Biochemist: The target is the copper-binding plastocyanin-like protein of Haloferax mediterranei: MLTRRQALVRGVTASLFSSIAGCTATSRTPKQRTVRMTDDLRFEPETLRVSTDTTVVWENPTSASHTVTAIMERIPENATYFASGDFDSEREARNHSNKGLIRPDETYTHRFRESGTYDYVCLPHEQSRMAGTIVVDAGETK

The starting nanobody, numbered sequentially along its chain, is: QVQLQESGGGLVQAGGSLRLSCAASGSISNAIFMGWYRQAPGKQREFVAISDVGGGAYAGSVKGRFTISRDNAKNTVYLQMNSLEPEDTAVYYCNVYRNGRQYWGQGTQVTVSA

Predicted structure:
Amino acid sequence: MLTRRQALVRGVTASLFSSIAGCTATSRTPKQRTVRMTDDLRFEPETLRVSTDTTVVWENPTSASHTVTAIMERIPENATYFASGDFDSEREARNHSNKGLIRPDETYTHRFRESGTYDYVCLPHEQSRMAGTIVVDAGETK
Amino acid sequence: QVQLQESGGGLVQAGGSLRLSCAASGSISNAIFMGWYRQAPGKQREFVAISDVGGGAYAGSVKGRFTISRDNAKNTVYLQMNSLEPEDTAVYYCNVYRNGRQYWGQGTQVTVSA
């Protein structure tokens, strides 16, 4: 308690410190949600529900490499394709899967702009049913 | 294109050890993921261990008891299994993922008696 009171109250914060006055736009904090990859070959949560304009971060805290690869026929037609390695199509992601690896302690991110359901898989662990879904609801911008 | 053959299975008493080998007919030096899966009667195939260029992972039930390794010069992947338990009884399958394709062996039986 003393350090916070001494730093803020006694440190003449009222006389020299400028407040960050440009914070009116911060009421629209960018939304970010996290999916973790697990040692038992899962995405957690397996289904993540977000609003439009949300950035999803896939974190790999495991000892193995993984991919995040959208299934082209299982995303909205007007959506931007997404895959780790930043491929433009599922075909290219599958043909160059080594370039899509999310190694231990790495991340992959994607910002979802279009509402709808987005299914994805981990390519090397697809046979173990390592798959997930992002459900993007229409925006809540008010 | 890549053919995999497992060996080294057998009958062992609980607490014992086995070393499984998986010989590949083609080069595995470019394989990104190499691993072991197992299937007990009436159950789905389950993950045991995987190795890649950056490390590997183990199923929780085998951590500390099993070790995966590879010898690229011999085109072989290994699974050292220590402190075996009856619940480790299964057919063990070698798996290689290369160039967007999965390759599976035919399996080797491991039976752990009480």

Structural biologist: The structures are modeled, so every effect on binding is a prediction rather than a measurement.

Biochemist: Is the G55A mutant, in the binder's CDR2, predicted to bind more tightly than the starting design?

Structural biologist: The starting design, our reference, has no reliable pose, so Gly55 has no known partners. Predicted binding is about the same. The mutant's placement is also uncertain, and the reference stays.

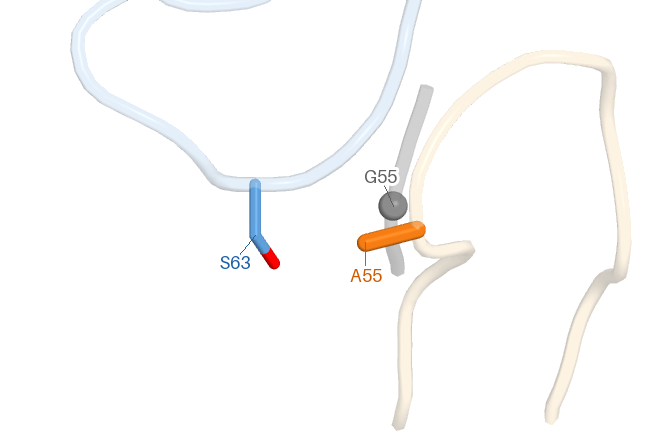
G55A near target Ser63, with the old side chain gray, the new one orange and target residues blue. In every panel, a dashed line is a polar contact in that particular model; the discussion ignores those that don't recur across predictions.

Biochemist: Would you expect D52L, also in CDR2, to destabilise the complex?

Structural biologist: Asp52's contacts are likewise unknown. Yes, the complex is likely destabilised. Leucine removes a charge and the side chain's ability to hydrogen-bond, but without a dependable pose I can't say whether that matters.

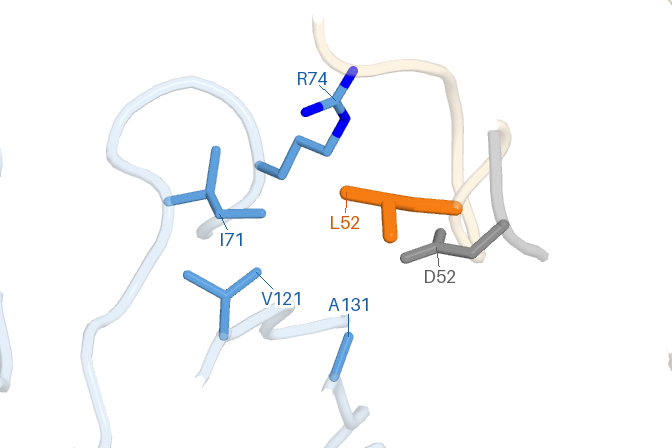
D52L with target Ile71, Arg74, Val121 and Ala131, the old binder overlaid on the new pose.

Biochemist: Would Y97D, in CDR3, be expected to raise or lower binding?

Structural biologist: Tyr97 can't be placed against the target in this reference. The replacement is predicted to weaken binding. A small charged group succeeds a broad ring, though no trustworthy contacts explain the loss.

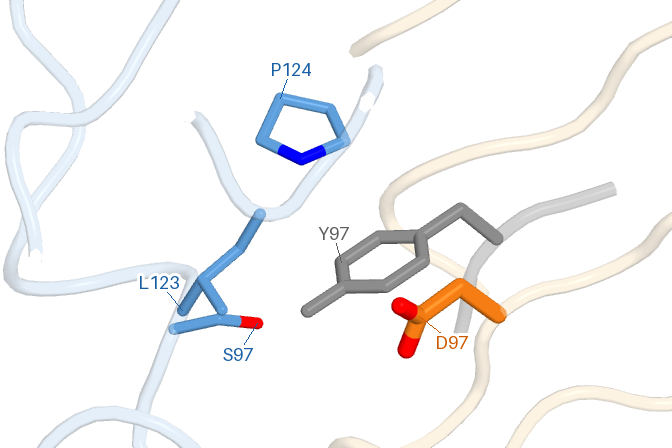
Y97D with target Ser97, Leu123 and Pro124.

Biochemist: Is the interaction likely to be reinforced by Y58D, in CDR2?

Structural biologist: Tyr58 has no assignable partners either. No, the interaction is likely undermined. The pose remains unsettled, leaving the cause open.

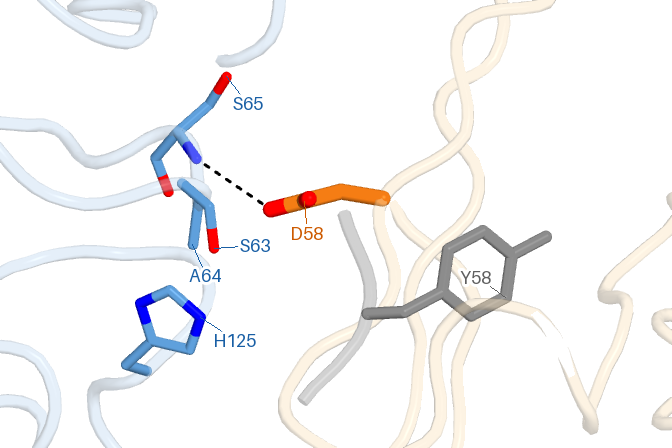
Y58D with target Ser63, Ala64, Ser65 and His125, the old binder overlaid on the new pose.

Biochemist: Back at Asp52, with its partners unknown, is D52N predicted to give tighter binding?

Structural biologist: No, it is predicted to bind less tightly, again without a clear pose. Asparagine keeps roughly the shape but drops the charge. Together with leucine, that suggests the carboxylate matters.

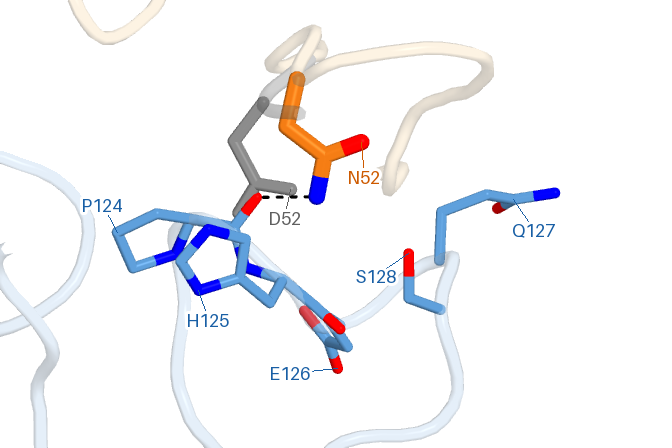
D52N with target residues Pro124 to Ser128, the old binder overlaid on the new pose.

Biochemist: Would you expect Q102H, in CDR3, to destabilise the complex?

Structural biologist: Gln102 has no defined contacts. No, the complex is likely much more stable, and a credible pose emerges. His102 hydrogen-bonds to the backbone of target Leu123 and rests against Pro124 and Gln127. Its rigid, polar ring probably anchors the binder to this loop. This mutant becomes the reference.

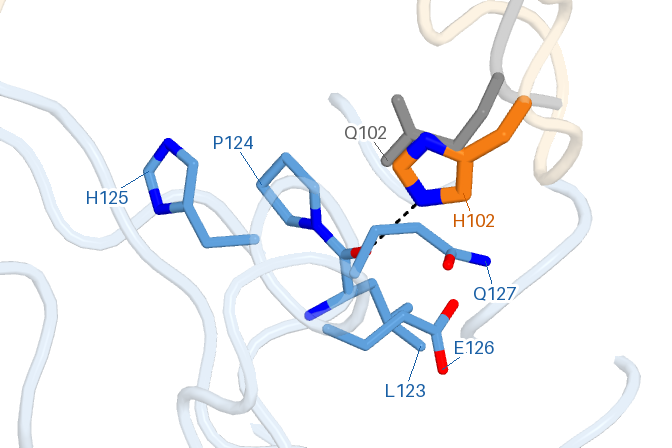
Q102H with target residues Leu123 to Gln127.

Biochemist: Relative to that reference, which way would G54A, in CDR2, be expected to move binding?

Structural biologist: Gly54 only grazes target Ser63, Ser65 and Pro104. Predicted binding rises. Ala54 sits against Pro104, its methyl presumably adding nonpolar contact with the proline ring. The replacement is carried forward.

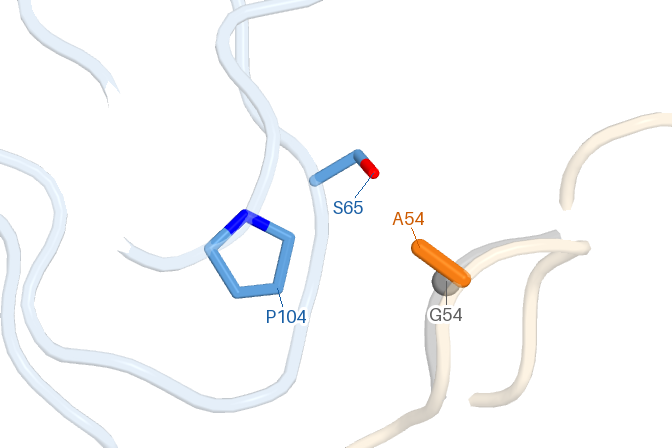
G54A with target Ser65 and Pro104.

Biochemist: Is the interaction likely to be reinforced by A57K, further along CDR2?

Structural biologist: Ala57 just brushes target Asp39. No, the interaction is likely severely undermined, and the pose becomes unreliable. Despite the nearby acid, this spot may not accommodate a long, positively charged side chain.

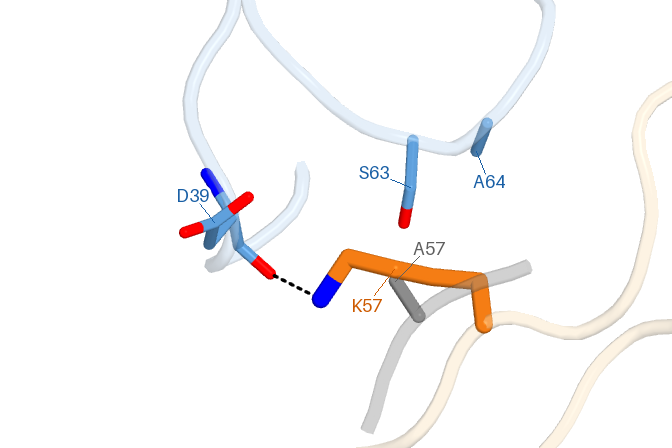
A57K with target Asp39, Ser63 and Ala64.

Biochemist: Is its neighbour's replacement, G56A, predicted to tighten binding?

Structural biologist: Gly56 makes a backbone-to-backbone hydrogen bond with target Ser63. No, predicted binding is weaker. Ala56 still bonds to Ser63, but the pairing of the two backbones is gone. That geometry may need glycine's flexibility.

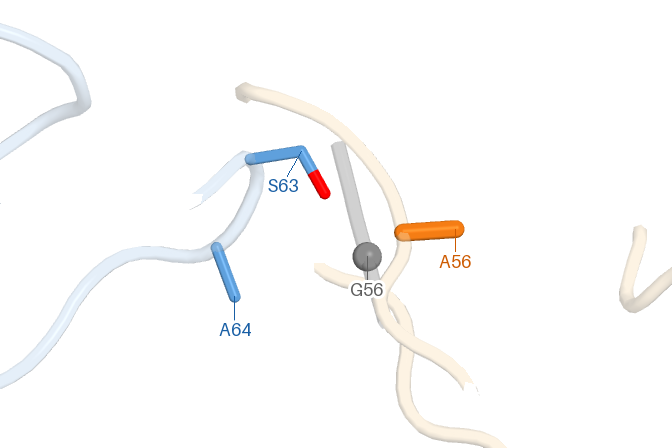
G56A with target Ser63 and Ala64.

Biochemist: Would you expect I50L, in CDR2, to destabilise the complex?

Structural biologist: Ile50 lies against target Leu41 and His125. Yes, the complex is likely greatly destabilised. Leu50 keeps only His125. Binder Phe33 loses His125, binder Phe47 loses Asp40, and Gly56 trades its backbone pairing with Ser63 for a different hydrogen bond. Both side chains are equally large, so isoleucine's branching probably supports the surrounding fit.

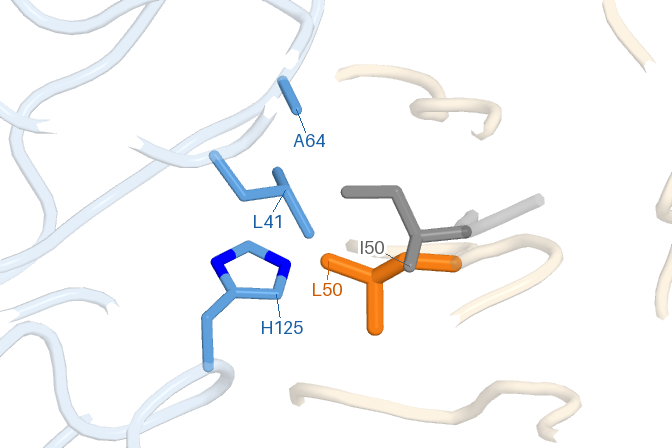
I50L with target Leu41, Ala64 and His125.

Biochemist: Would Y97V be expected to raise or lower binding?

Structural biologist: In the present reference, binder Tyr97 covers target Ser97, Leu123 and Pro124. Predicted binding falls sharply. No convincing pose survives, perhaps because valine is too short to span that patch.

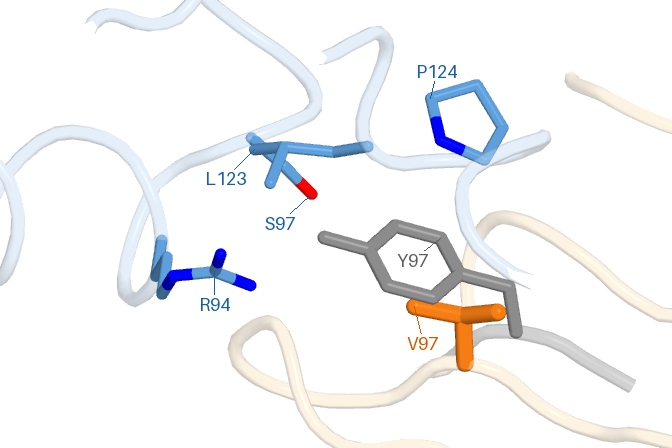
Y97V with target Arg94, Ser97, Leu123 and Pro124.

Biochemist: Is the interaction likely to be reinforced by Y97W, replacing the tyrosine on those same three residues?

Structural biologist: No, it is likely left about as it is. Trp97 keeps all three contacts, while binder Ile32 loses target Asn98. A larger ring seems tolerated without adding anything, so the reference stands.

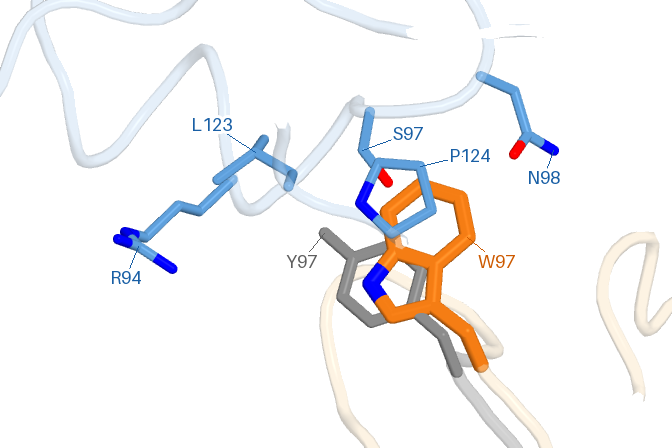
Y97W with target Arg94, Ser97, Asn98, Leu123 and Pro124.

Biochemist: Is Y97F, on that same patch, expected to bind more tightly than the reference?

Structural biologist: Yes, it is predicted to. Phe97 touches the same residues, so the contacts alone don't explain the gain. Tyrosine's hydroxyl may be costly to bury beside a leucine and a proline. The reference now includes Phe97.

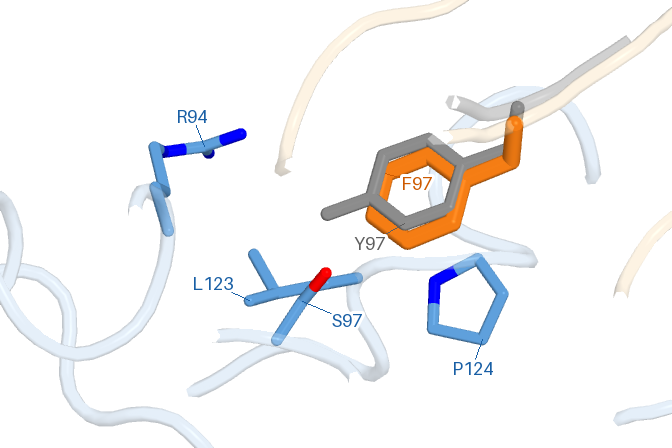
Y97F with target Arg94, Ser97, Leu123 and Pro124.

Biochemist: Would you expect V53D, in CDR2, to destabilise the complex?

Structural biologist: Val53 has no persistent contact with the target. No, the complex is likely stabilised. Asp53 forms a salt bridge with target Arg103, which plausibly puts an idle position to work. This replacement is kept too.

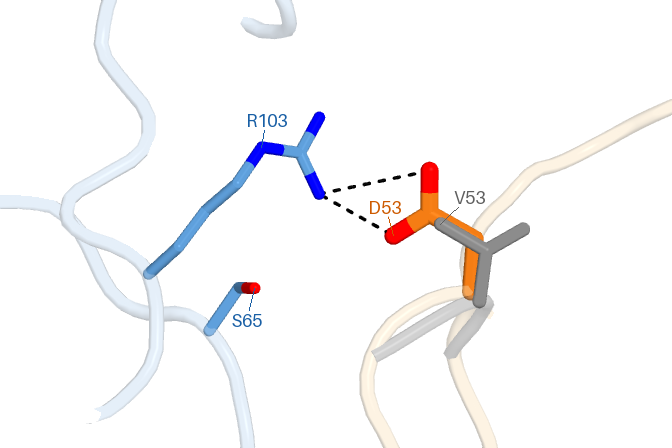
V53D with target Ser65 and Arg103.

Biochemist: With Asp53 present, would the reversal F97Y be expected to raise or lower binding?

Structural biologist: Phe97 rests on target Ser97, Leu123 and Pro124. Restoring tyrosine is predicted to weaken binding a great deal. Those contacts persist, but binder Phe47 loses target Asp40 and Ser128, and binder Gly100 loses a backbone hydrogen bond to Arg94. The hydroxyl may shift how the whole nanobody sits.

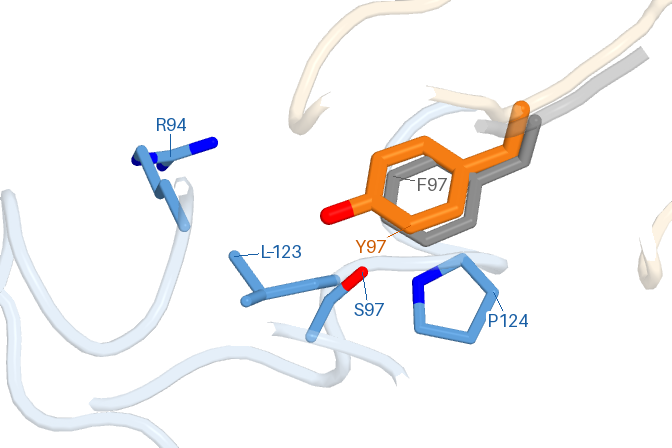
F97Y with target Arg94, Ser97, Leu123 and Pro124.

Biochemist: Is the interaction likely to be reinforced by A57I?

Structural biologist: Ala57 now lightly touches target Asp39 and Leu41. No, the interaction is likely little changed. Ile57 packs against both, plus Thr62 and Ala64. However, binder Tyr37 loses Gln127, Phe47 loses Ser128, and Gly100 loses a hydrogen bond to Arg94. Gains and losses may cancel, and Ala57 stays. Bulk alone therefore seems unlikely to explain the lysine result.

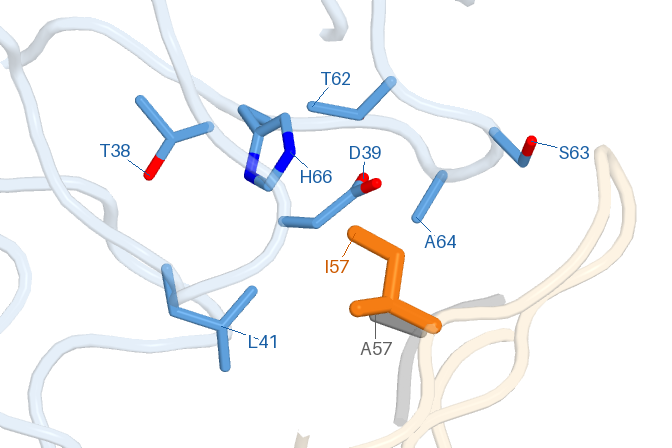
A57I with target Asp39, Leu41, Thr62 and Ala64 among the residues drawn.

Biochemist: Is the H102V mutant predicted to bind more tightly?

Structural biologist: His102 hydrogen-bonds to the backbone of target Leu123 and contacts Pro124, Glu126 and Gln127. No, predicted binding is weaker. Val102 retains only Gln127, and binder Ile32, Tyr37 and Phe47 lose target Asn98, Gln127 and Ser128 respectively. Valine's side chain can't hydrogen-bond and probably covers too little of the loop.

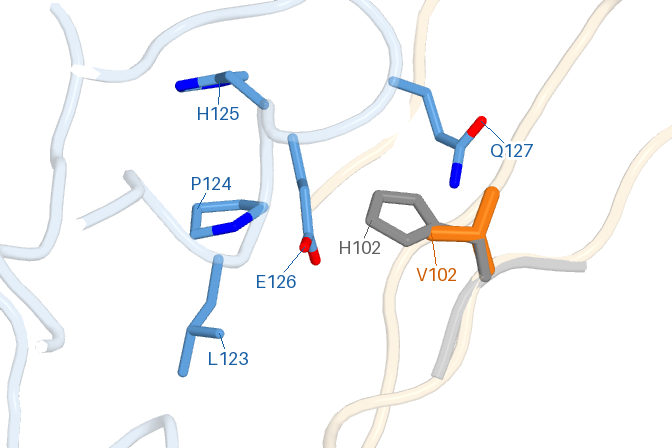
H102V with target residues Leu123 to Gln127.

Biochemist: Which design comes out best overall?

Structural biologist: V53D/G54A/Y97F/Q102H, which has a confidently modeled interface and is predicted to bind far better than the start: QVQLQESGGGLVQAGGSLRLSCAASGSISNAIFMGWYRQAPGKQREFVAISDDAGGAYAGSVKGRFTISRDNAKNTVYLQMNSLEPEDTAVYYCNVFRNGRHYWGQGTQVTVSA

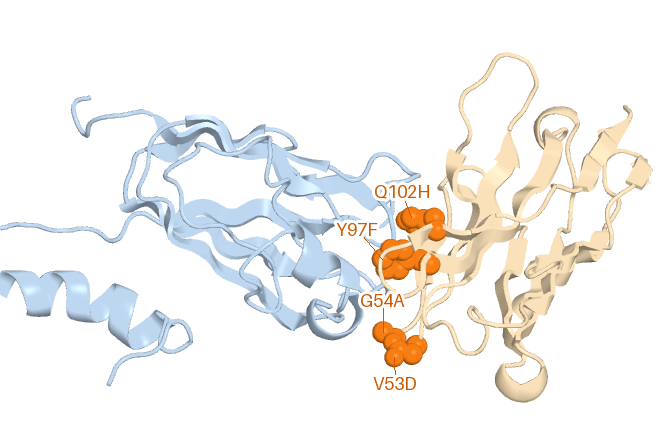
The final complex, with the target pale blue, the binder pale orange and the side chains that differ from the start as orange spheres.

Biochemist: What does this target want from a binder?

Structural biologist: The predictions favor two rings against the target loop from Leu123 to Gln127: histidine at binder position 102, bonding to the backbone, and phenylalanine at 97. In CDR2 they favor isoleucine at 50 against target His125, aspartate at 53 for Arg103, alanine at 54 for Pro104, and glycine at 56 pairing with Ser63. Asp52, which bonds to the backbone of target Ser65 in the final model, also looks worth keeping.

Binder Phe33 and the framework residues Tyr37, Arg45, Phe47 and Trp104 extend the interface, though they are untested here. The predictions argue against small side chains or a ring hydroxyl at 97, valine at 102, leucine at 50, alanine at 56 and lysine at 57. With less certainty, they also disfavor aspartate at 58 and removing the charge at 52.